A minibinder against WcaM of Salmonella enterica

A tryptophan on a beta strand, with isoleucine and valine side chains nearby, marked the site studied here on WcaM, a colanic acid biosynthesis protein of Salmonella enterica. The binder was a miniprotein of 76 residues. All structures and effects were computed, by predicting each complex and comparing the interfaces, and none was measured.

Target sequence: MVGEQGGSLHNVTLDVRGSDCVIKGVTMSGFGPVAQIFIGGKEPQVMRNLLIDNITVTHANYAILRQGFHNQMDGARIMHSRFSDLQGDAIEWNVAINDPQHPDFRSPH

Starting binder: GAIYHNLNVRLGDRFYRASYVIDGDRVILDVTHRGRTRRFVFPREELEADPDDVPTDAELVRLVKRALVRLGVLPA

In silico complex, binder last:
């Protein structure tokens, strides 16, 4: 998914499902979706090079919600962004890693 | 202002709630356990990520695990 500068989105979720995704210069709002940007991917993978730059999220539930229980993130940047009037969190990062001391945990690698 | 990143770290079948912010040469990590929040401060050098990058999953898990060990929640 690539979002370029100047866009305005209402009641739309942007799904990050792979690597090299760029979301920049967009304004997002609306209480319809749970999150404005959802980072989940359905398959085990390492997602790389996520850029979220200069976004504005207001009047929404969650702004950026990552469900990283089955994937890993390497090279994410979130910068120059503004969040206000949210019912949920601005950034929620749910993370799991294979840990030998907790071997029943599941991860993409 | 600074934007805290809220974390849910899964270790085995358990989830651990935390939040962090990078504040200059420090990483401020708040860990919530059984309704109580405790603050830990680590040197920025604990993270290898570039200053503008979100730390890797492994880095985030490592810091939360260290905090949980200090709290007696996990063995050393």
């Amino acid at each position: 998914m690539v979002g370029e500068q100047g866009g305005s989105l209402h009641n739309v979720t942007l799904d990050v499902r792979g690597s090299d995704c760029v979301i920049k210069g967009v304004t997002m709002s609306g209480f319809g979706p749970v999150a404005q940007i959802f980072i989940g991917g359905k398959e085990p993978q390492v997602m790389r090079n996520l850029l979220i730059d200069n976004i504005t999220v207001t009047h929404a539930n969650y702004a950026i919600l990552r469900q990283g229980f089955h994937n890993q993130m390497d090279g994410a940047r979130i910068m120059h962004s503004r969040f206000s009037d949210l019912q949920g969190d601005a950034i929620e990062w749910n993370v799991a890693i294979n840990d030998p001391q907790h071997p029943d945990f599941r991860s993409p690698h | 202002g600074a934007i805290y990143h809220n974390l849910n770290v899964r270790l085995g079948d358990r989830f651990y709630r935390a939040s962090y912010v990078i504040d200059g040469d420090r990483v401020i990590l708040d860990v919530t356990h059984r309704g109580r929040t405790r603050r830990f401060v680590f040197p920025r050098e604990e993270l290898e990520a570039d200053p503008d990058d979100v730390p890797t999953d492994a880095e985030l898990v490592r810091l939360v695990k260290r905090a949980l060990v200090r709290l007696g929640v996990l063995p050393a």

In the starting model, the binder's first strand ran alongside the target strand bearing I91, W93 and V95. A binder loop lay against target residues A76 to I78, and the helix after it reached the target's R66 and I97. Each mutant was made from the best design so far, called the template, and compared with it.

1. D53Q replaced a binder loop aspartate that rested against the target's R77 and formed a salt bridge with it. Computed binding went up, and the mutant became the template. Q53 still lay against R77, while the binder's D50 gained a salt bridge to that arginine and D52 lost one. With other acids close by, the loop apparently had no need of a charge at position 53.

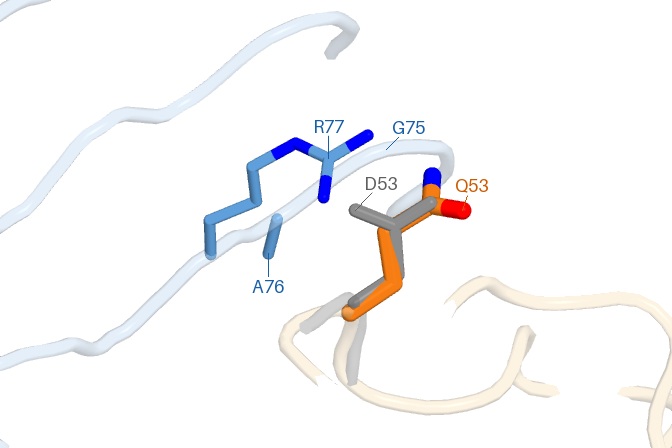
D53Q near the target's G75, A76 and R77, with the old side chain in gray, the new one in orange and target residues in blue. The close-ups each come from a single predicted structure, whose polar contacts are dashed; the text goes by what most predictions agree on, which may be fewer bonds.

2. N6P+R10P+T56S altered the binder's first strand and loop. N6 had made backbone hydrogen bonds with the target's I91 and W93 and a hydrogen bond to D89, R10 had paired with V95 and touched A96, and T56 had grazed M73 and D74. The calculation strongly disfavored this mutant, which could not be placed reliably on the target. Proline has no backbone NH, so two in one strand may have cost too much pairing, although no single replacement could be blamed.

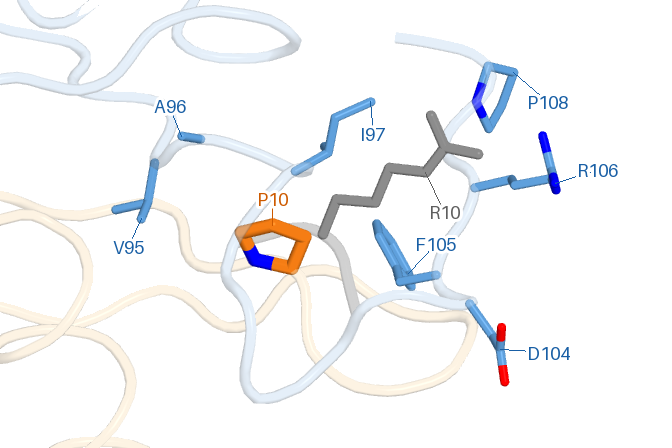
R10P, with the target's V95, A96 and I97.

3. A58R lengthened a binder helix residue that only brushed the target's I97. Computed binding stayed about level, and the template was kept. The arginine lay against I97, and the binder's N8 made a hydrogen bond to the target's E92, but these contacts brought no evident gain.

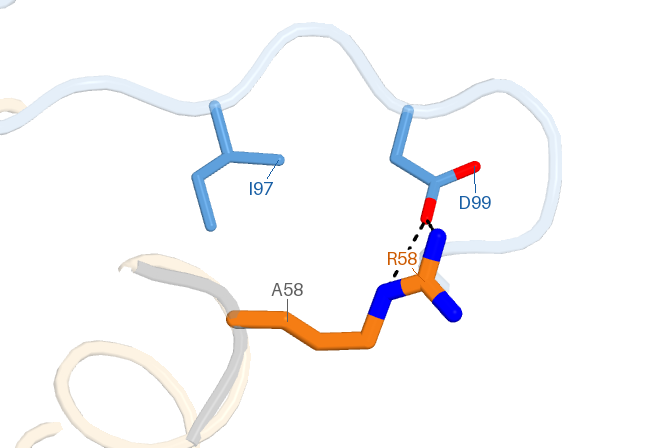
A58R beside the target's I97 and D99.

4. In Y4W+L11Y+D57R, the binder's Y4 had been in slight contact with the target's I91, and L11 had no lasting partner. D57 had formed a salt bridge with the target's R66, hydrogen-bonded to the backbone of M73 and touched V95 and I97. The combination was predicted to weaken binding severely, and no dependable complex emerged. A positive charge facing R66 was the likeliest cause, though the new aromatic residues may have contributed.

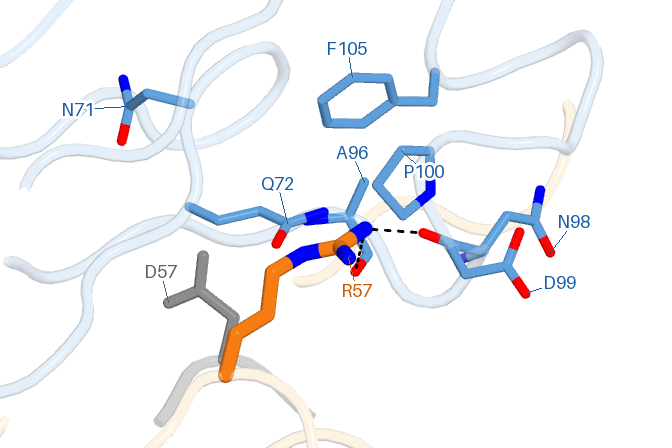
D57R, with target residues including N71, Q72 and A96.

5. I3Y+H5Q+L60M changed the binder's I3, which lay on the target's F83 and I91, H5, which also met I91, and L60, which skimmed W93. Computed binding went down. Y3 extended its reach to I78 and S81 and hydrogen-bonded to the backbone of H80 and S81, Q5 stayed on I91, and M60 had no consistent partner. The contacts did not explain the loss, and a wider footprint was evidently no guarantee of improvement.

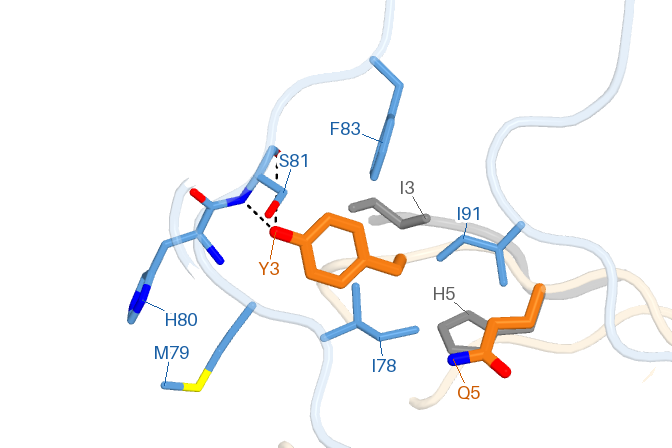
I3Y and H5Q among the target's I78, H80, S81, F83 and I91.

6. R10H+D57W+K65H replaced three charged binder residues. R10 had met the target's V95 and A96, D57 had bonded to R66 and M73, and K65 had formed a salt bridge with D99. The mutant was predicted to diminish binding greatly, and its position on the target was uncertain. Tryptophan at 57 would forfeit the salt bridge and probably crowd its neighbors, but that effect was not isolated.

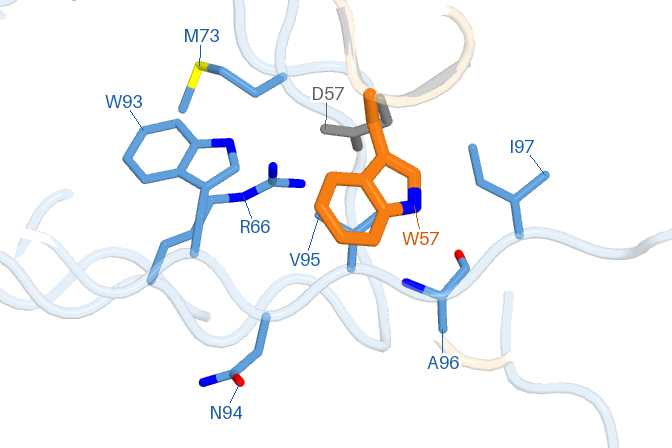
D57W laid onto the earlier design's pose, with the target's R66, M73, W93, V95 and I97.

7. K65A shortened the binder helix lysine that paired with the target's D99. The calculation neither favored nor disfavored it, and it was not adopted. Alanine made no persistent contact, so the salt bridge seemed to be worth little, as is common for ion pairs exposed to water.

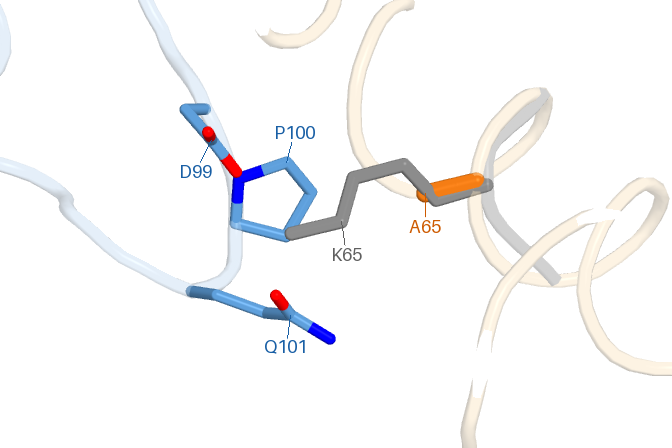
K65A near the target's D99, P100 and Q101.

8. N6P+F15W+V54I involved both binder strands and the loop. N6 had bonded to the target's D89, I91 and W93, and F15 had rested on F69. V54 had paired with the backbone of A76 while nestling against A76, I78 and W93. Together the replacements were predicted to strengthen binding, giving a new template. W15 spread across F69, N94 and V95, and I54 kept the valine's contacts, but P6 only grazed I91 and W93. The binder's D52 regained its salt bridge to R77 and T56 settled on D74, while H5, L7 and R17 lost contacts with the target's I91, W93 and E92, respectively. Larger nonpolar surfaces at 15 and 54 may have outweighed the lost hydrogen bonds, though the credit could not be divided.

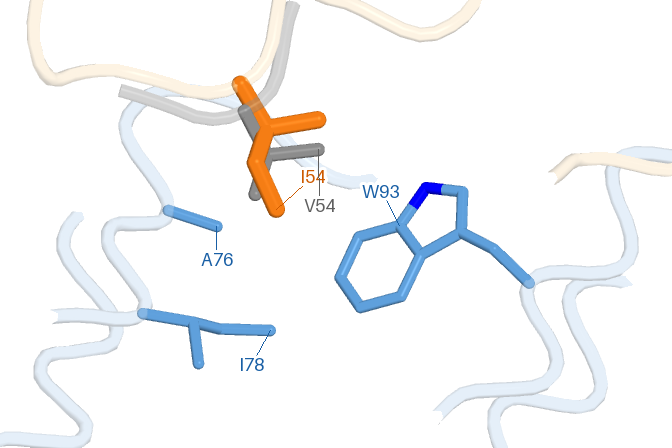
V54I against the target's A76, I78 and W93.

9. D50E+A58R lengthened the binder's D50, which had been in a salt bridge with the target's R77, and A58, which lay at the fringe of I97. The pair was predicted to boost binding and was carried forward. R58 leaned on I97, whereas E50 had no regular target contact. Since A58R alone had been neutral on an earlier template, the gain could have come from E50, the pairing or the changed surroundings.

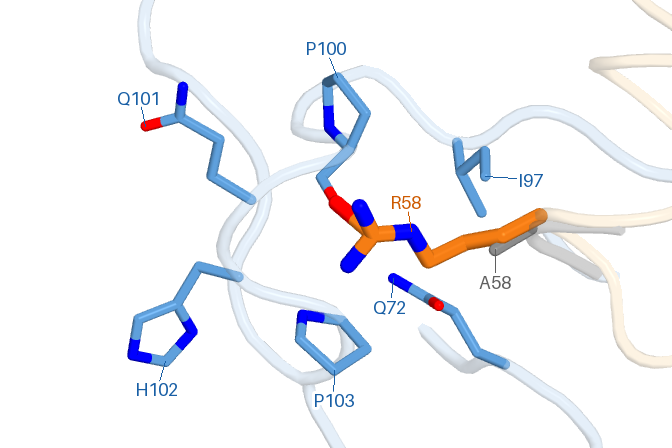
A58R, with the target's Q72, I97 and nearby P100 to P103.

10. I54L exchanged isomers at the binder residue set against the target's A76, I78 and W93. The calculation disfavored the leucine. It retained all these partners and the backbone bond to A76, so shape was the probable difference. Valine and isoleucine branch at the beta carbon, which suits an extended backbone and may have fitted this patch more closely.

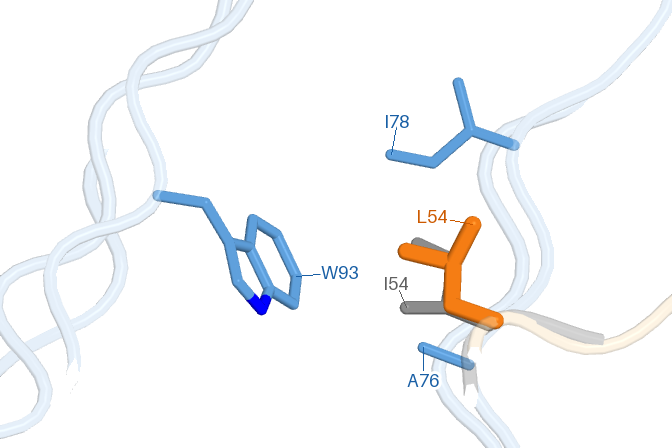
I54L against the target's A76, I78 and W93.

11. R10L+R58M removed two binder arginines, the first in contact with the target's V95 and A96 and the second with I97. Computed binding hardly moved, and the template stood. L10 preserved the backbone pairing with V95 and the contact with A96, while M58 merely brushed Q72. Neither positive charge appeared essential, and position 10 seemed to act largely through its backbone.

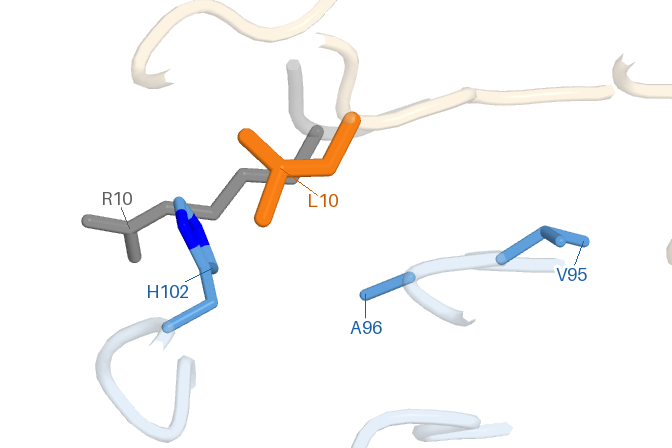
R10L near the target's V95, A96 and H102.

12. N8V+Q53N changed two binder amides. N8 had paired with the backbone of the target's W93 and V95, and had both touched and hydrogen-bonded to N94. Q53 had lain against G75 and R77. Computed binding went down sharply, and the model gave no trustworthy arrangement of the chains. Valine cannot make side-chain hydrogen bonds, which suggested a loss at N94, but the shorter residue at 53 might also have mattered.

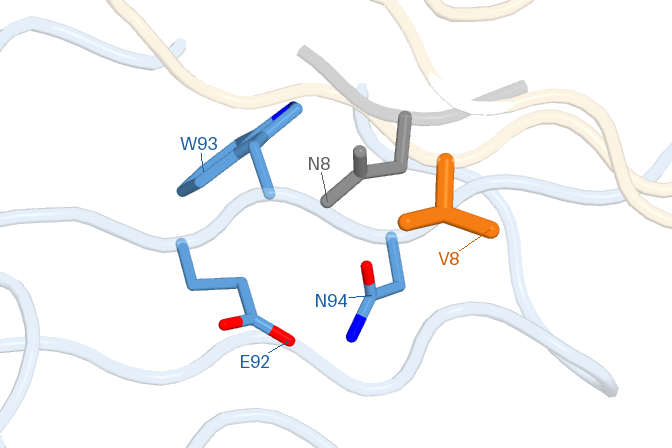
N8V beside the target's E92, W93 and N94.

13. K65A was made again, now on a template whose lysine had no stable contact with the target. Predicted binding was essentially unchanged, and the lysine stayed. The alanine was likewise out of contact, consistent with a position peripheral to the interface.

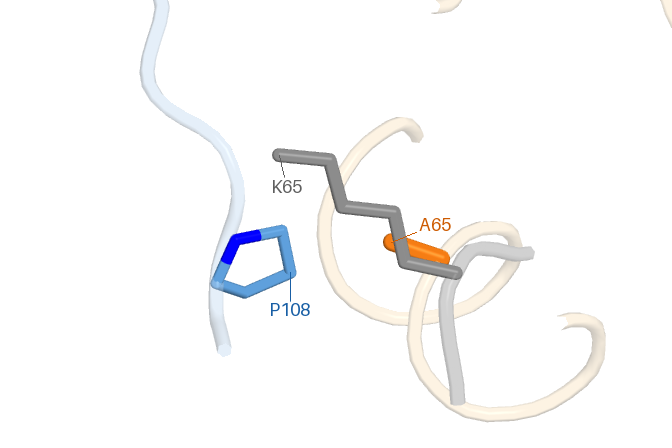
K65A, with the target's P108.

14. R10P+L11I+T56S altered the binder's R10, paired with the target's V95 and touching A96, L11, which had no steady partner, and T56, which rested on D74. The mutant was predicted to weaken binding. P10 lay against V95, A96 and I97 but lacked the backbone bond, S56 stayed on D74, and I11 remained unengaged. The binder's W15 lost the target's F69 and V95, D57 moved from I97 toward M73, and V9 came onto V95. Proline had plausibly broken the pairing at this end of the strand, which leucine had preserved.

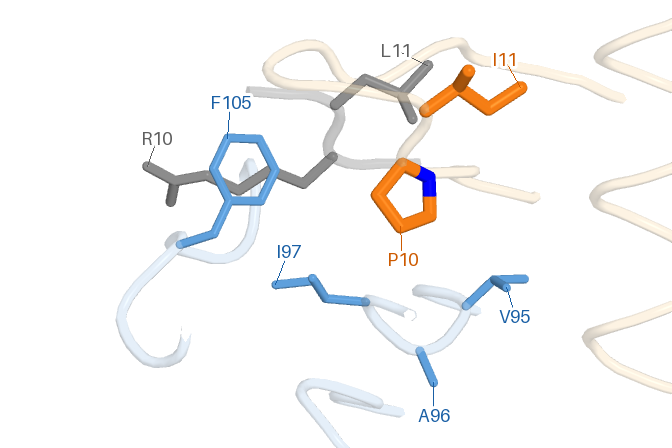
R10P and L11I near the target's V95, A96, I97 and F105.

15. Y20S removed an aromatic ring from the binder's second strand, at a position with no sustained target contact. Computed binding fell steeply. The serine did not engage the target either, so the interface offered no explanation. The tyrosine may have supported the binder's own fold, holding the contacting segments in place.

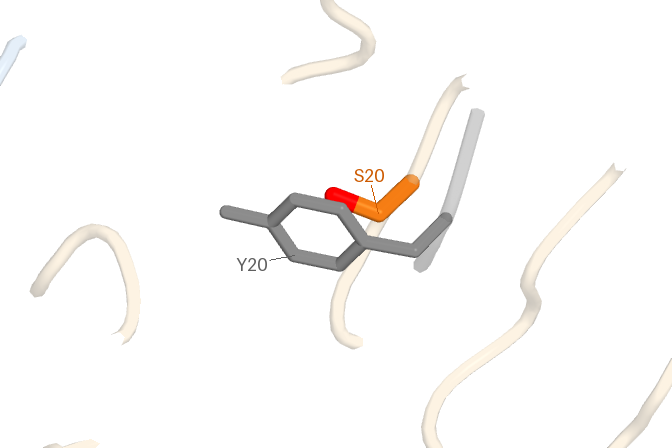
Y20S, with no target residue close enough to be drawn.

16. L11I was tested alone, at a binder strand position that lacked a regular partner on the target. It left computed binding about where it was and was not retained. Isoleucine made no lasting contact either. This suggested that the loss in mutant 14 had come from R10P, T56S or both.

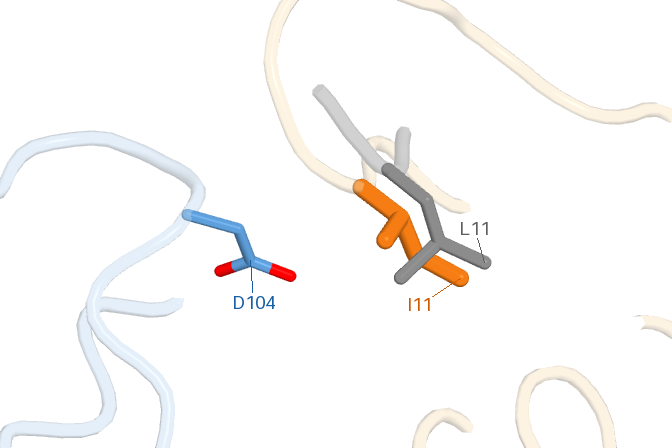
L11I, with the target's D104.

17. L7G+I54L+D57E changed the binder's L7, in light contact with the target's W93 and V95, and I54, which sat against A76, I78 and W93. The third residue, D57, had bonded to R66 and M73 and touched Q72, V95 and I97. The calculation heavily disfavored the set. G7 just reached W93, and L54 lost I78. E57 kept its bonds to R66 and M73 and added one to W93, but both it and the binder's R58 left I97. I54L had already been unfavorable alone, and a flexible glycine in the strand or a longer acid at 57 may have deepened the loss.

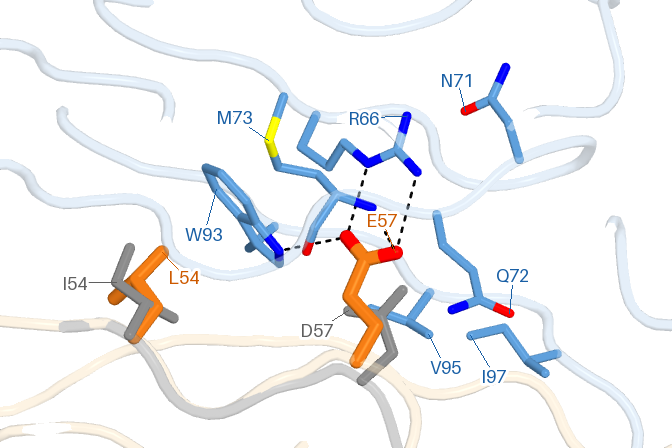
D57E and I54L, with target residues including R66, M73, W93, V95 and I97.

18. I54M+D57W replaced the binder isoleucine lying on the target's A76, I78 and W93 and the aspartate bonded to R66 and M73. The pair was predicted to diminish binding drastically, and no reliable complex was obtained. Methionine lacks beta branching and tryptophan lacks the charge, so either or both could have been responsible.

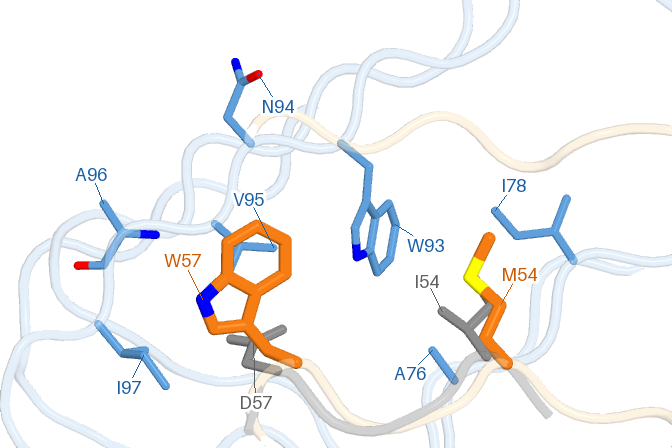
D57W and I54M laid onto the earlier design's pose, with the target's A76, I78, W93, V95 and I97.

The best design was mutant 9, which carried N6P+F15W+D50E+D53Q+V54I+A58R. Its interface was modelled with confidence, and its computed binding was far above that of the starting binder.

Final binder: GAIYHPLNVRLGDRWYRASYVIDGDRVILDVTHRGRTRRFVFPREELEAEPDQIPTDRELVRLVKRALVRLGVLPA

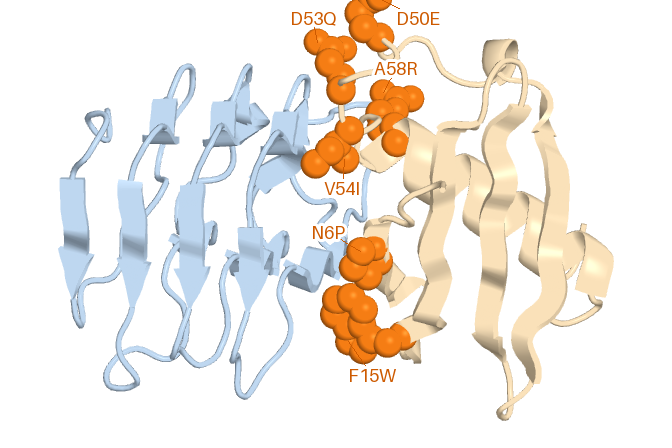
The final complex, with the target in pale blue, the binder in pale orange and side chains that differ from the start as orange spheres.

The predictions favored a binder that paired a strand with the target's W93 to V95 and a loop with its A76. On the strand, the best design had asparagine at 8 to hydrogen-bond with the target's N94, and a backbone NH available at 10, where arginine or leucine served. A large aromatic residue at binder position 15 covered the target's F69, N94 and V95, although tryptophan's advantage was seen only in combination.

In the loop, the calculation preferred a beta-branched nonpolar residue at 54 against the target's I78 and W93, and glutamine over aspartate at 53, with D52 pairing with the target's R77. In the helix, it pointed to a short acid at 57 facing the target's R66. Every mutant that altered D57 fared far worse, though each carried other replacements too. Binder positions 11, 58 and 65 tolerated some change.

The clearest replacements to avoid were leucine at 54 and the loss of Y20's ring, even though that ring made no steady contact with the target. On less direct evidence, the predictions also argued against glycine at 7, valine at 8, proline at 10, and a longer, bulky or positive side chain at 57.